The target is a YfiT family bacillithiol transferase from Alicyclobacillus, and the sequence used may represent one domain of the protein. Its binding site consists mostly of loops, bordered by short stretches of helix and strand.

Target sequence: MDKLRYPIGKVYEIQDKVTPEQKERWIGDIAASPSKLRQAINGLSPEQLDTPYRPDGWTVRQVVHHLAEGQMVAYTRFKFALTENNPVVAIQQEDLWAGLPDYQDVPIEDALALFQLIQGRLVTLLQGLKPEDFQRAYVHPVSGTWTLENAVGLIAWHGRHHTAQITSLRERMGW

The starting design is a 77-residue minibinder with three helices: MKKYTLEEAIEKARKTIELAKDYYSPKNYEVEGLFSAAHVLRQLIPYVEDEEEIKKLKEYIEELKQKAYELEDEKSQ

Predicted starting complex, target first:
């Protein structure tokens, strides 16, 4: 397993059942993720922000933009799943998106603010759902069906995963 | 409730890997296809009745994930 890319271990794996305690922990992780991301990049110079977190990987700046953008995608998938029956959702071409001009031209603070706002909005939505709502699902065109309870786990992991790529880089570099 | 044989599950995995080429760029579709196939097959486990086939399916899932991680390691070299 490539520890530089997967510093917290395996990618999220779908679970047959998600306990209320596990879901509560994941919602807490989502709520905390903006402050943890800010802490992870606090004090980095522009040169440090433009350092790849691994050879041929994204820069720290790109990881931050990806998190914000990815959560907009994730948030909309929740809305489709809650209002449609098993909707097929669009795929995010992450590497192609990270190459577009806004990843460089938009200040990183705007990405952090977007991430904070979208994660807060998602937490408010999740806290308002009935238990049965978490059994609703969306369909990813390639990976298949995702219940919302598993999507919560994926989103919580995703925030921890990318934040750990940044903190792992800082540790290796002594920053 | 649909039941799956091991052969049907493996064929679904192959189709998932091929489908990834329609949705991901050449840089990514091998890795994404393998992770997606493992994910799809994990969803099928409750629908496979034979215990020996369940065991083989779980082993195949792990093989797909291992290949995906190995391809990522090669890209990182």
């Amino acid at each position: 397993m490539d520890k530089l890319r997967y510093p917290i271990g395996k990618v999220y794996e779908i679970q047959d059942k998600v306990t209320p305690e596990q879901k509560e922990r994941w919602i807490g992780d989502i709520a905390a993720s903006p402050s943890k991301l800010r802490q992870a990049i606090n004090g980095l110079s522009p040169e440090q922000l433009d350092t790849p977190y691994r050879p041929d990987g994204w820069t720290v700046r790109q990881v931050v933009h990806h998190l914000a953008e990815g959560q907009m995608v994730a948030y909309t998938r929740f809305k489709f799943a809650l209002t449609e029956n098993n909707p097929v959702v669009a795929i995010q071409q992450e590497d192609l998106w990270a190459g577009l001009p806004d990843y460089q031209d938009v200040p990183i603070e705007d990405a952090l603010a977007l991430f904070q706002l979208i994660q807060g909005r998602l937490v408010t939505l999740l806290q308002g759902l009935k238990p049965e709502d978490f059994q609703r699902a969306y369909v990813h065109p390639v990976s298949g069906t995702w219940t919302l309870e598993n999507a919560v786990g994926l989103i919580a992991w995703h925030g921890r995963h990318h934040t750990a790529q940044i903190t792992s880089l800082r540790e290796r570099m002594g920053w | 409730m649909k039941k799956y044989t091991l052969e049907e599950a493996i064929e679904k995995a192959r189709k998932t890997i091929e489908l990834a080429k329609d949705y991901y760029s050449p840089k990514n579709y091998e890795v994404e296809g393998l992770f997606s196939a493992a994910h799809v097959l994990r969803q099928l486990i409750p629908y496979v009745e034979d215990e020996e086939e369940i065991k083989k399916l779980k082993e195949y899932i792990e093989e797909l994930k291992q290949k995906a991680y190995e391809l990522e390691d090669e890209k990182s070299q």

All structures and changes in binding described here are computed from modelled interfaces, and none is measured. Each trial makes substitutions in the binder and is compared with the parent, the best design up to that point.

## Trial 1

With p.Ser36Glu, p.Glu72Tyr and p.Asp73Ser, the design comes out far behind in the prediction, and no reliable pose is found. In the parent, Ser36 of helix 2 lies against target Val142 and Ser143, where glutamate may be too long. Tyrosine also cannot keep the salt bridges from Glu72 to target Arg5 and Arg54.

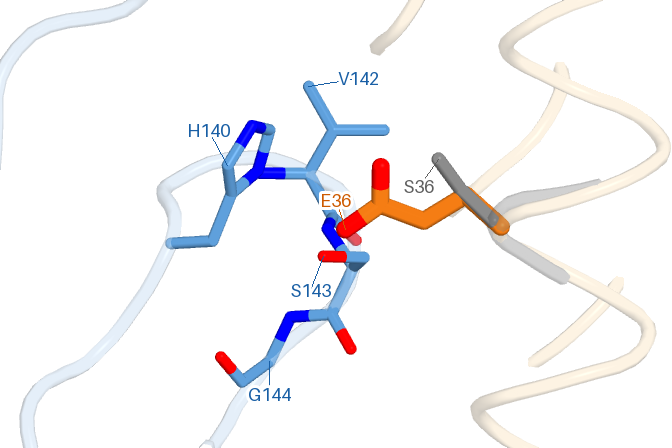
Binder p.Ser36Glu is overlaid on the parent pose near target Val142 and Ser143, with the old side chain gray, the new one orange and target residues blue. These views use one predicted model apiece and draw its polar contacts as dashes; the text counts only contacts that most of the models share.

## Trial 2

The substitutions p.Tyr23Met, p.Ser36Thr and p.Tyr69Gln leave the variant far behind, without a dependable predicted placement. Both tyrosines pack at the parent interface, Tyr23 of helix 1 against target Ile91, Pro141 and Val142, and Tyr69 of helix 3 against target Met1 and Tyr6. Flexible chains may replace these rings poorly.

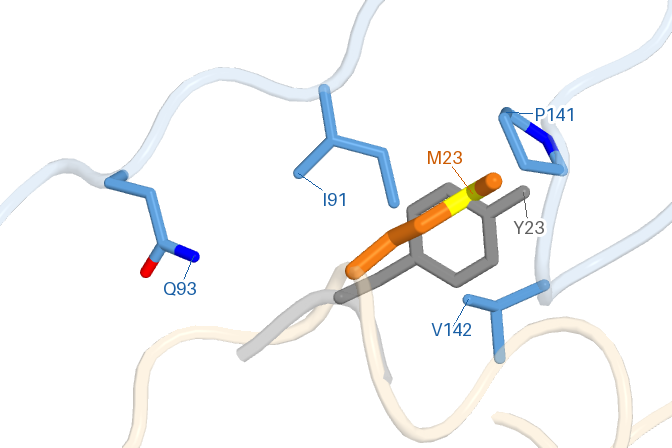
Binder p.Tyr23Met is superposed on the parent pose beside target Ile91, Pro141 and Val142.

## Trial 3

Combining p.Lys27Asp, p.Ser36Asp and p.Val40Leu puts the design far behind in the prediction, with its position unresolved. Lys27 forms a salt bridge with target Asp95, which aspartate would be expected to repel. The other substitutions enlarge side chains already touching target Ser143 and may crowd it.

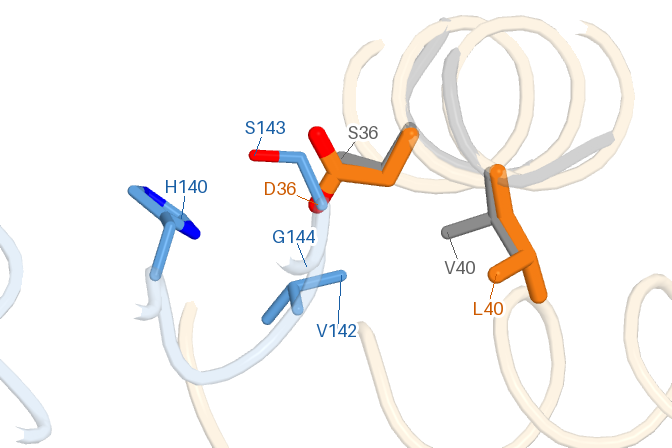
Binder p.Ser36Asp and p.Val40Leu are overlaid on the parent pose near target Val142 and Ser143.

## Trial 4

A variant bearing p.Tyr23Glu, p.Gln43His and p.Ser76Trp comes out far behind and cannot be placed reliably. Glutamate would bring charge to the nonpolar surface under Tyr23. Histidine may miss the hydrogen bonds from Gln43 to the backbone of target Ser143 and Thr145, while tryptophan lacks the hydroxyl of Ser76, which bonds to target Asp2 and Arg54.

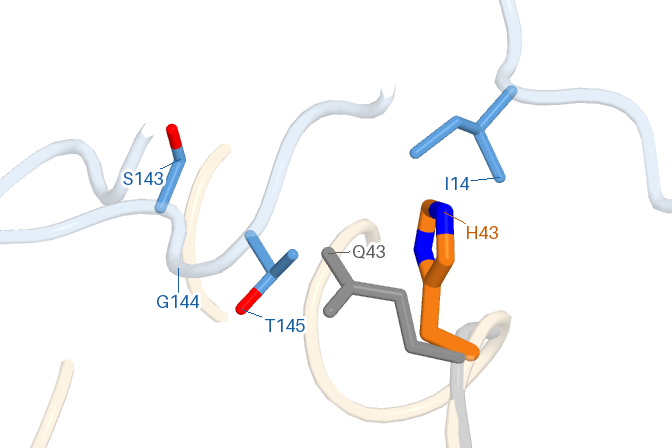
Binder p.Gln43His is laid onto the parent pose beside target Ile14, Ser143 and Thr145.

## Trial 5

For p.Thr16Val, p.Tyr23Phe and p.Ser25Asp, the prediction falls far behind and gives no trustworthy pose. The parent contacts explain little: valine could still pack on target Val142, phenylalanine keeps the ring, and Ser25 bonds to target Gln93 through its backbone. Repulsion between Asp25 and target Asp95 is one possibility.

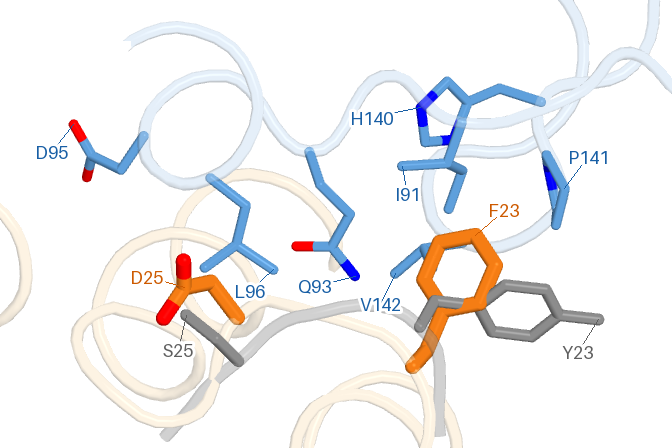
Binder p.Tyr23Phe and p.Ser25Asp are overlaid on the parent pose near target Ile91, Gln93 and Asp95.

## Trial 6

Together, p.Val40Tyr, p.Tyr69Asp and p.Glu72Gln come out far behind in the prediction, leaving the arrangement uncertain. Tyrosine may not fit where Val40 meets target Ser143. Aspartate probably reproduces neither the packing of Tyr69 nor its hydrogen bond to the backbone of target Val11.

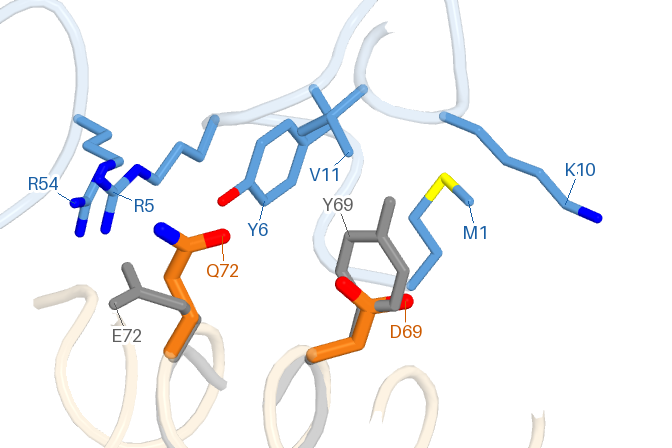
Binder p.Tyr69Asp and p.Glu72Gln are superposed on the parent pose near target Arg5, Tyr6 and Val11.

## Trial 7

Introducing p.Ala20Val, p.Ser36Asn and p.Glu62Arg sets the design far behind, with no convincing modelled pose. Arginine could relieve the repulsion between Glu62 and target Glu13, but no benefit is apparent. Ala20 grazes target Val142 and Ser36 rests on it, so enlarging both may obstruct that loop.

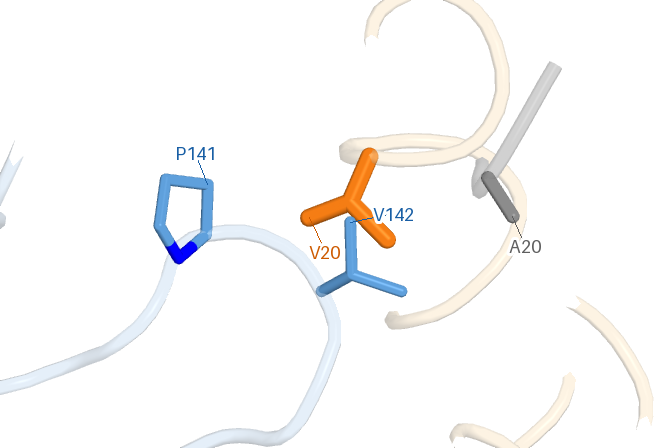
Binder p.Ala20Val is overlaid on the parent pose beside target Pro141 and Val142.

## Trial 8

The design with p.Tyr24Phe, p.Lys65Ala and p.Glu72Leu comes out behind in the prediction, and its pose is doubtful. Each substitution removes a polar group used by the parent. Tyr24 hydrogen-bonds to target His140, Lys65 pairs with target Glu13, and Glu72 pairs with target Arg5 and Arg54. Their separate costs are unknown.

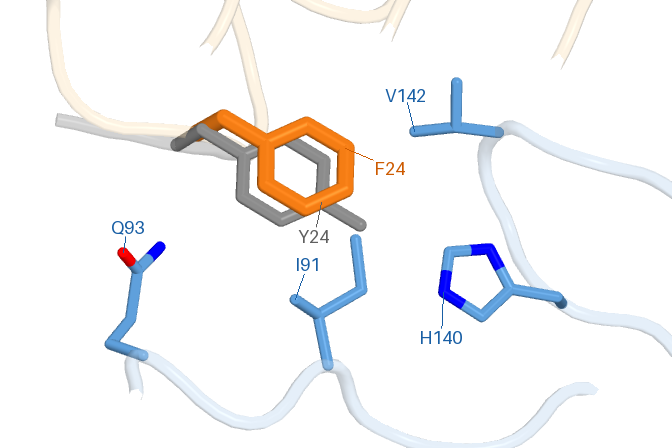
Binder p.Tyr24Phe is shown with target Ile91, His140 and Val142.

## Trial 9

After p.Tyr24Met, p.Tyr69Ile and p.Ser76Ala, the variant lies far behind, and the prediction settles on no firm placement. All these positions lose a hydroxyl at a residue that hydrogen-bonds to the target. Removing the Tyr24 ring may also weaken packing on target Ile91 and Val142.

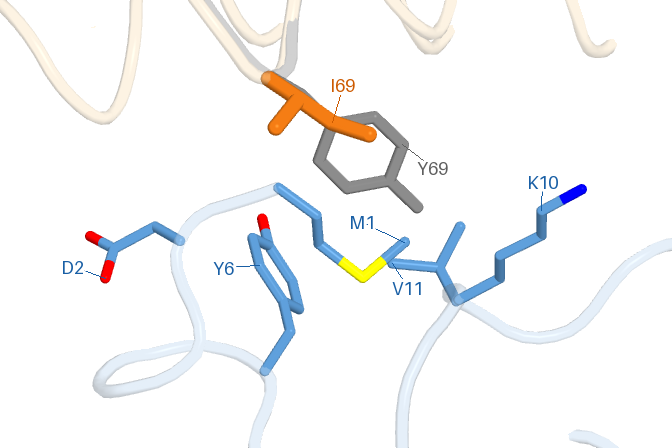
Binder p.Tyr69Ile is laid onto the parent pose near target Met1, Tyr6 and Val11.

## Trial 10

The set p.Leu19Ile, p.Ser36Pro and p.Tyr69Phe comes out far behind in the prediction, lacking a credible pose. Leu19 only brushes target Pro141 and Val142. Likelier causes are proline distorting helix 2 and phenylalanine being unable to bond to the backbone of target Val11.

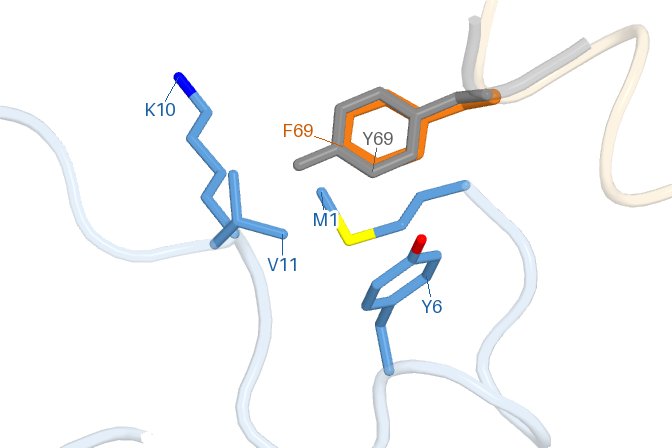
Binder p.Tyr69Phe is overlaid on the parent pose near target Met1, Tyr6 and Val11.

## Trial 11

With p.Glu32Met, p.His39Asn and p.Glu72Gln, the prediction is far behind and the orientation uncertain. Glu32 has no persistent target contact, whereas His39 packs on target Ile14, Ser143 and Trp146 and hydrogen-bonds to the last. Asparagine may fill that space incompletely, although the neutralized Glu72 could also contribute.

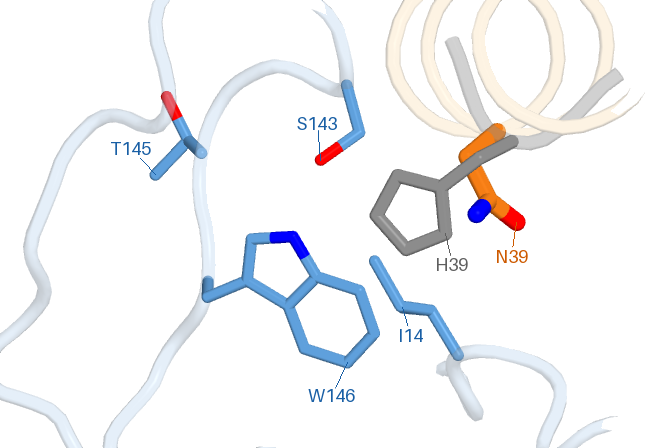
Binder p.His39Asn is shown with target Ile14, Ser143 and Trp146.

## Trial 12

The substitutions p.Gln43Asn, p.Lys65Arg and p.Glu72Ser bring the design far ahead in the prediction, and it becomes the parent. Asn43 keeps the hydrogen bond to the backbone of target Thr145 but loses the other contacts of Gln43. Arg65 retains the salt bridge with target Glu13, now packs on it, and bonds to the backbone of target Val11, as suits a broad guanidinium group.

Ser72 exchanges the salt bridges to target Arg5 and Arg54 for a hydrogen bond to target Tyr6. Binder Arg42 also gains a salt bridge with target Glu13. Better anchoring around that glutamate may explain the gain, but no substitution is tested alone.

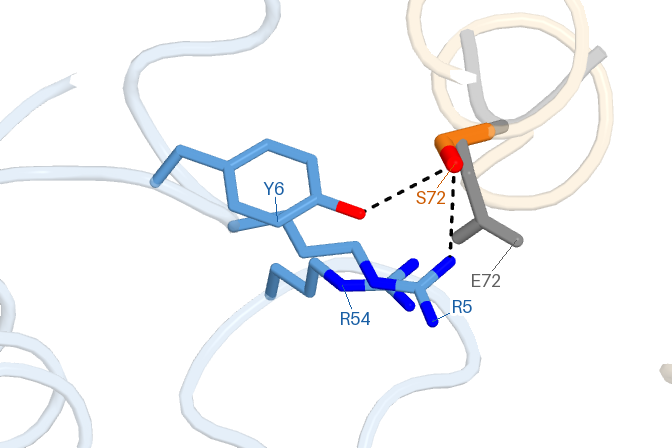
Binder p.Glu72Ser is shown with target Arg5, Tyr6 and Arg54.

## Trial 13

Adding p.Tyr69Gly, p.Ser72Thr and p.Asp73Glu leaves the variant far behind the new parent, with no reliable predicted pose. Glycine removes the packing on target Met1, Tyr6 and Val11 and may loosen helix 3. Threonine adds a branch beside target Tyr6, and Glu73 keeps a negative charge where Asp73 lies near target Asp2.

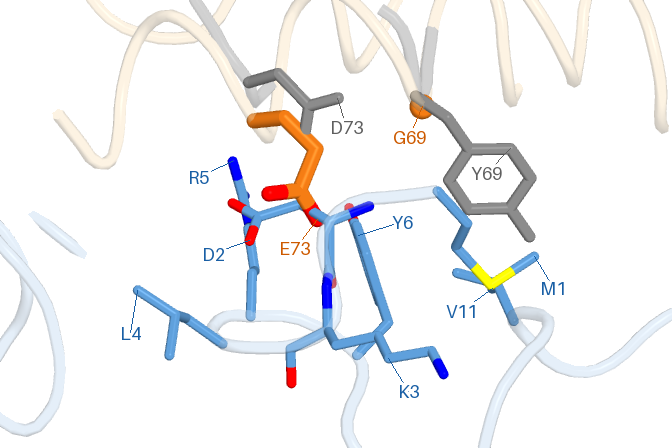
Binder p.Tyr69Gly and p.Asp73Glu are superposed on the parent pose near target Met1, Asp2 and Tyr6.

## Trial 14

Carrying p.Asn28Ser, p.Tyr69His and p.Ser76Pro, the design comes out ahead in the prediction, and all are retained. His69 keeps the packing on target Tyr6 and Val11 and the bond to the latter's backbone, while trading target Met1 for Lys10. Histidine may suit this position because it combines a ring with a hydrogen-bond donor.

Ser28 loses the bond to target Asp95, and Pro76, like the serine before it, makes only glancing contact. Elsewhere, binder Asp73 loses its bond and packing with target Asp2, and Tyr24 regains its bond to target His140. The backbones of binder Ser72 and Lys75 now bond to target Arg5 and Arg54, respectively.

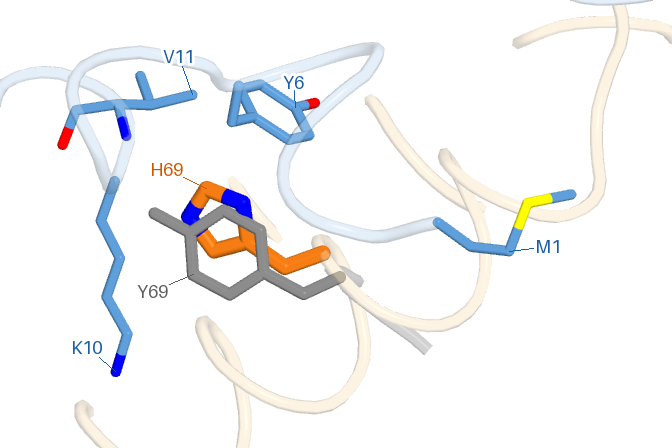
Binder p.Tyr69His is shown with target Tyr6, Lys10 and Val11.

## Trial 15

The combination p.Leu19Lys, p.Arg65Lys and p.Ser72Glu falls far behind in the prediction. Lys19 gains a bond to the backbone of target Pro141, and Glu72 a salt bridge with target Arg5. However, neither Lys65 nor His69 now bonds to the backbone of target Val11, and the binder's backbone bonds to target Arg5 and Arg54 disappear. The two reversions plausibly unseat helix 3, though Lys19 may share responsibility.

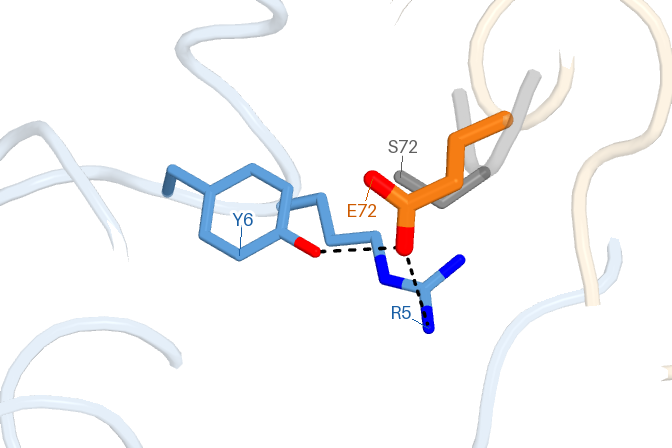
Binder p.Ser72Glu is shown with target Arg5 and Tyr6.

## Trial 16

With p.Tyr24Leu, p.Lys27Arg and p.Gln77Ile, the design comes out far behind in the prediction. Arg27 gains a salt bridge with target Asp95 and a bond to the backbone of target Asp56, but the losses appear to dominate. Leu24 keeps target Val142 while losing Ile91 and His140. Ile77 scarcely meets the target, whereas Gln77 packs on target Trp58 and bonds to Arg5, Tyr53, Arg54 and Asp56. Binder Ser72 also loses its hydrogen bonds.

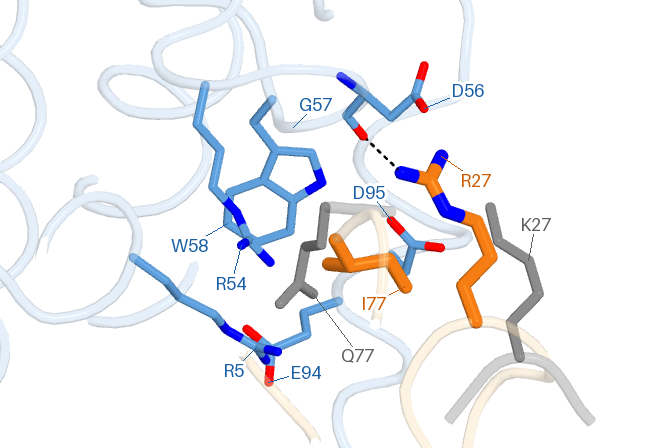
Binder p.Gln77Ile and p.Lys27Arg are shown with target Arg5, Asp56, Trp58 and Asp95.

## Trial 17

The prediction puts p.Ser36Gly, p.Asp73Leu and p.Lys75Leu ahead, and they are kept. Gly36 makes lighter contact with target Val142 and Ser143, perhaps leaving that loop more room. Where Asp73 only skims the target, Leu73 packs on target Asp2, Arg5 and Tyr6 and bonds through its backbone to Arg54. Leu75 preserves the backbone bond of Lys75.

Binder His69 shifts from target Lys10 and the Val11 backbone to Asp2, and binder Gln66 gains a bond to target Lys10. Replacing an acid with a packing side chain is a plausible source of the gain, although it is not isolated.

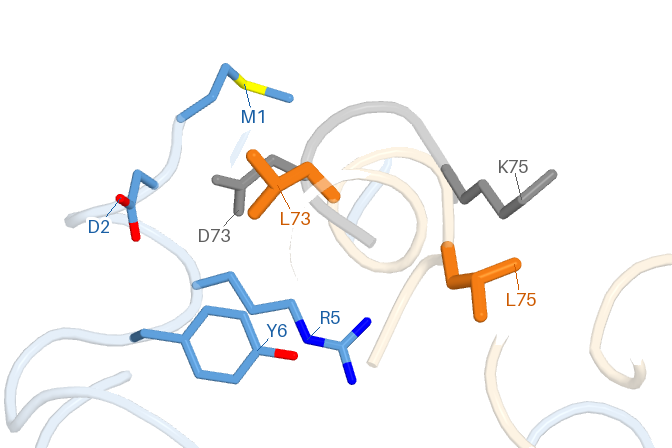
Binder p.Asp73Leu and p.Lys75Leu are shown with target Asp2, Arg5 and Tyr6.

## What the predictions favor

The best design carries the substitutions of trials 12, 14 and 17. It comes out far ahead of the starting design in the prediction, with a confidently modelled interface.

Final sequence: MKKYTLEEAIEKARKTIELAKDYYSPKSYEVEGLFGAAHVLRNLIPYVEDEEEIKKLKEYIEELRQKAHELSLELPQ

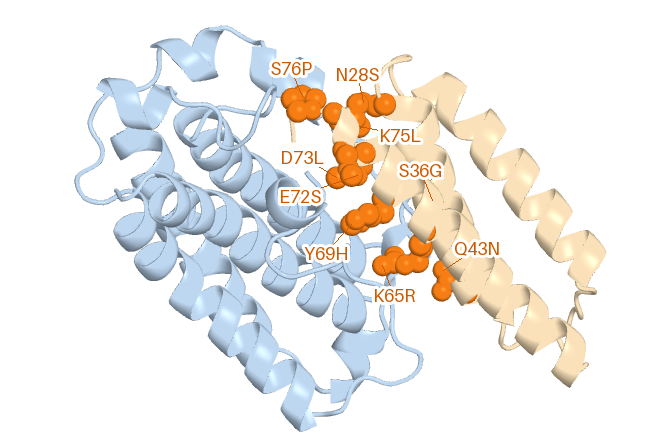
The final complex is shown with the target pale blue, the binder pale orange and side chains that differ from the start as orange spheres.

These preferences are inferred from grouped substitutions. Around target Ile91 and the loop from His140 to Ser143, the predictions favor tyrosines at binder positions 23 and 24 and a very small residue at 36. Binder His39 packs on target Ile14 and Trp146, and Asn43 supplies a short amide for the backbone of target Thr145.

Target Glu13 is well served by arginines at binder positions 42 and 65, the latter also reaching the backbone of target Val11. Near target Asp2, Arg5 and Tyr6, the favored binder residues are a polar ring at 69, serine at 72 and leucine at 73. The binder's tail, ending in Pro76 and Gln77, rests on target Trp58 and bonds mainly through its backbone.

The predictions argue against anything larger than serine at binder position 36, replacing either tyrosine, removing the ring or its hydrogen-bonding group at 69, and isoleucine at 77. They also discourage adding salt bridges at the expense of packing and backbone hydrogen bonds.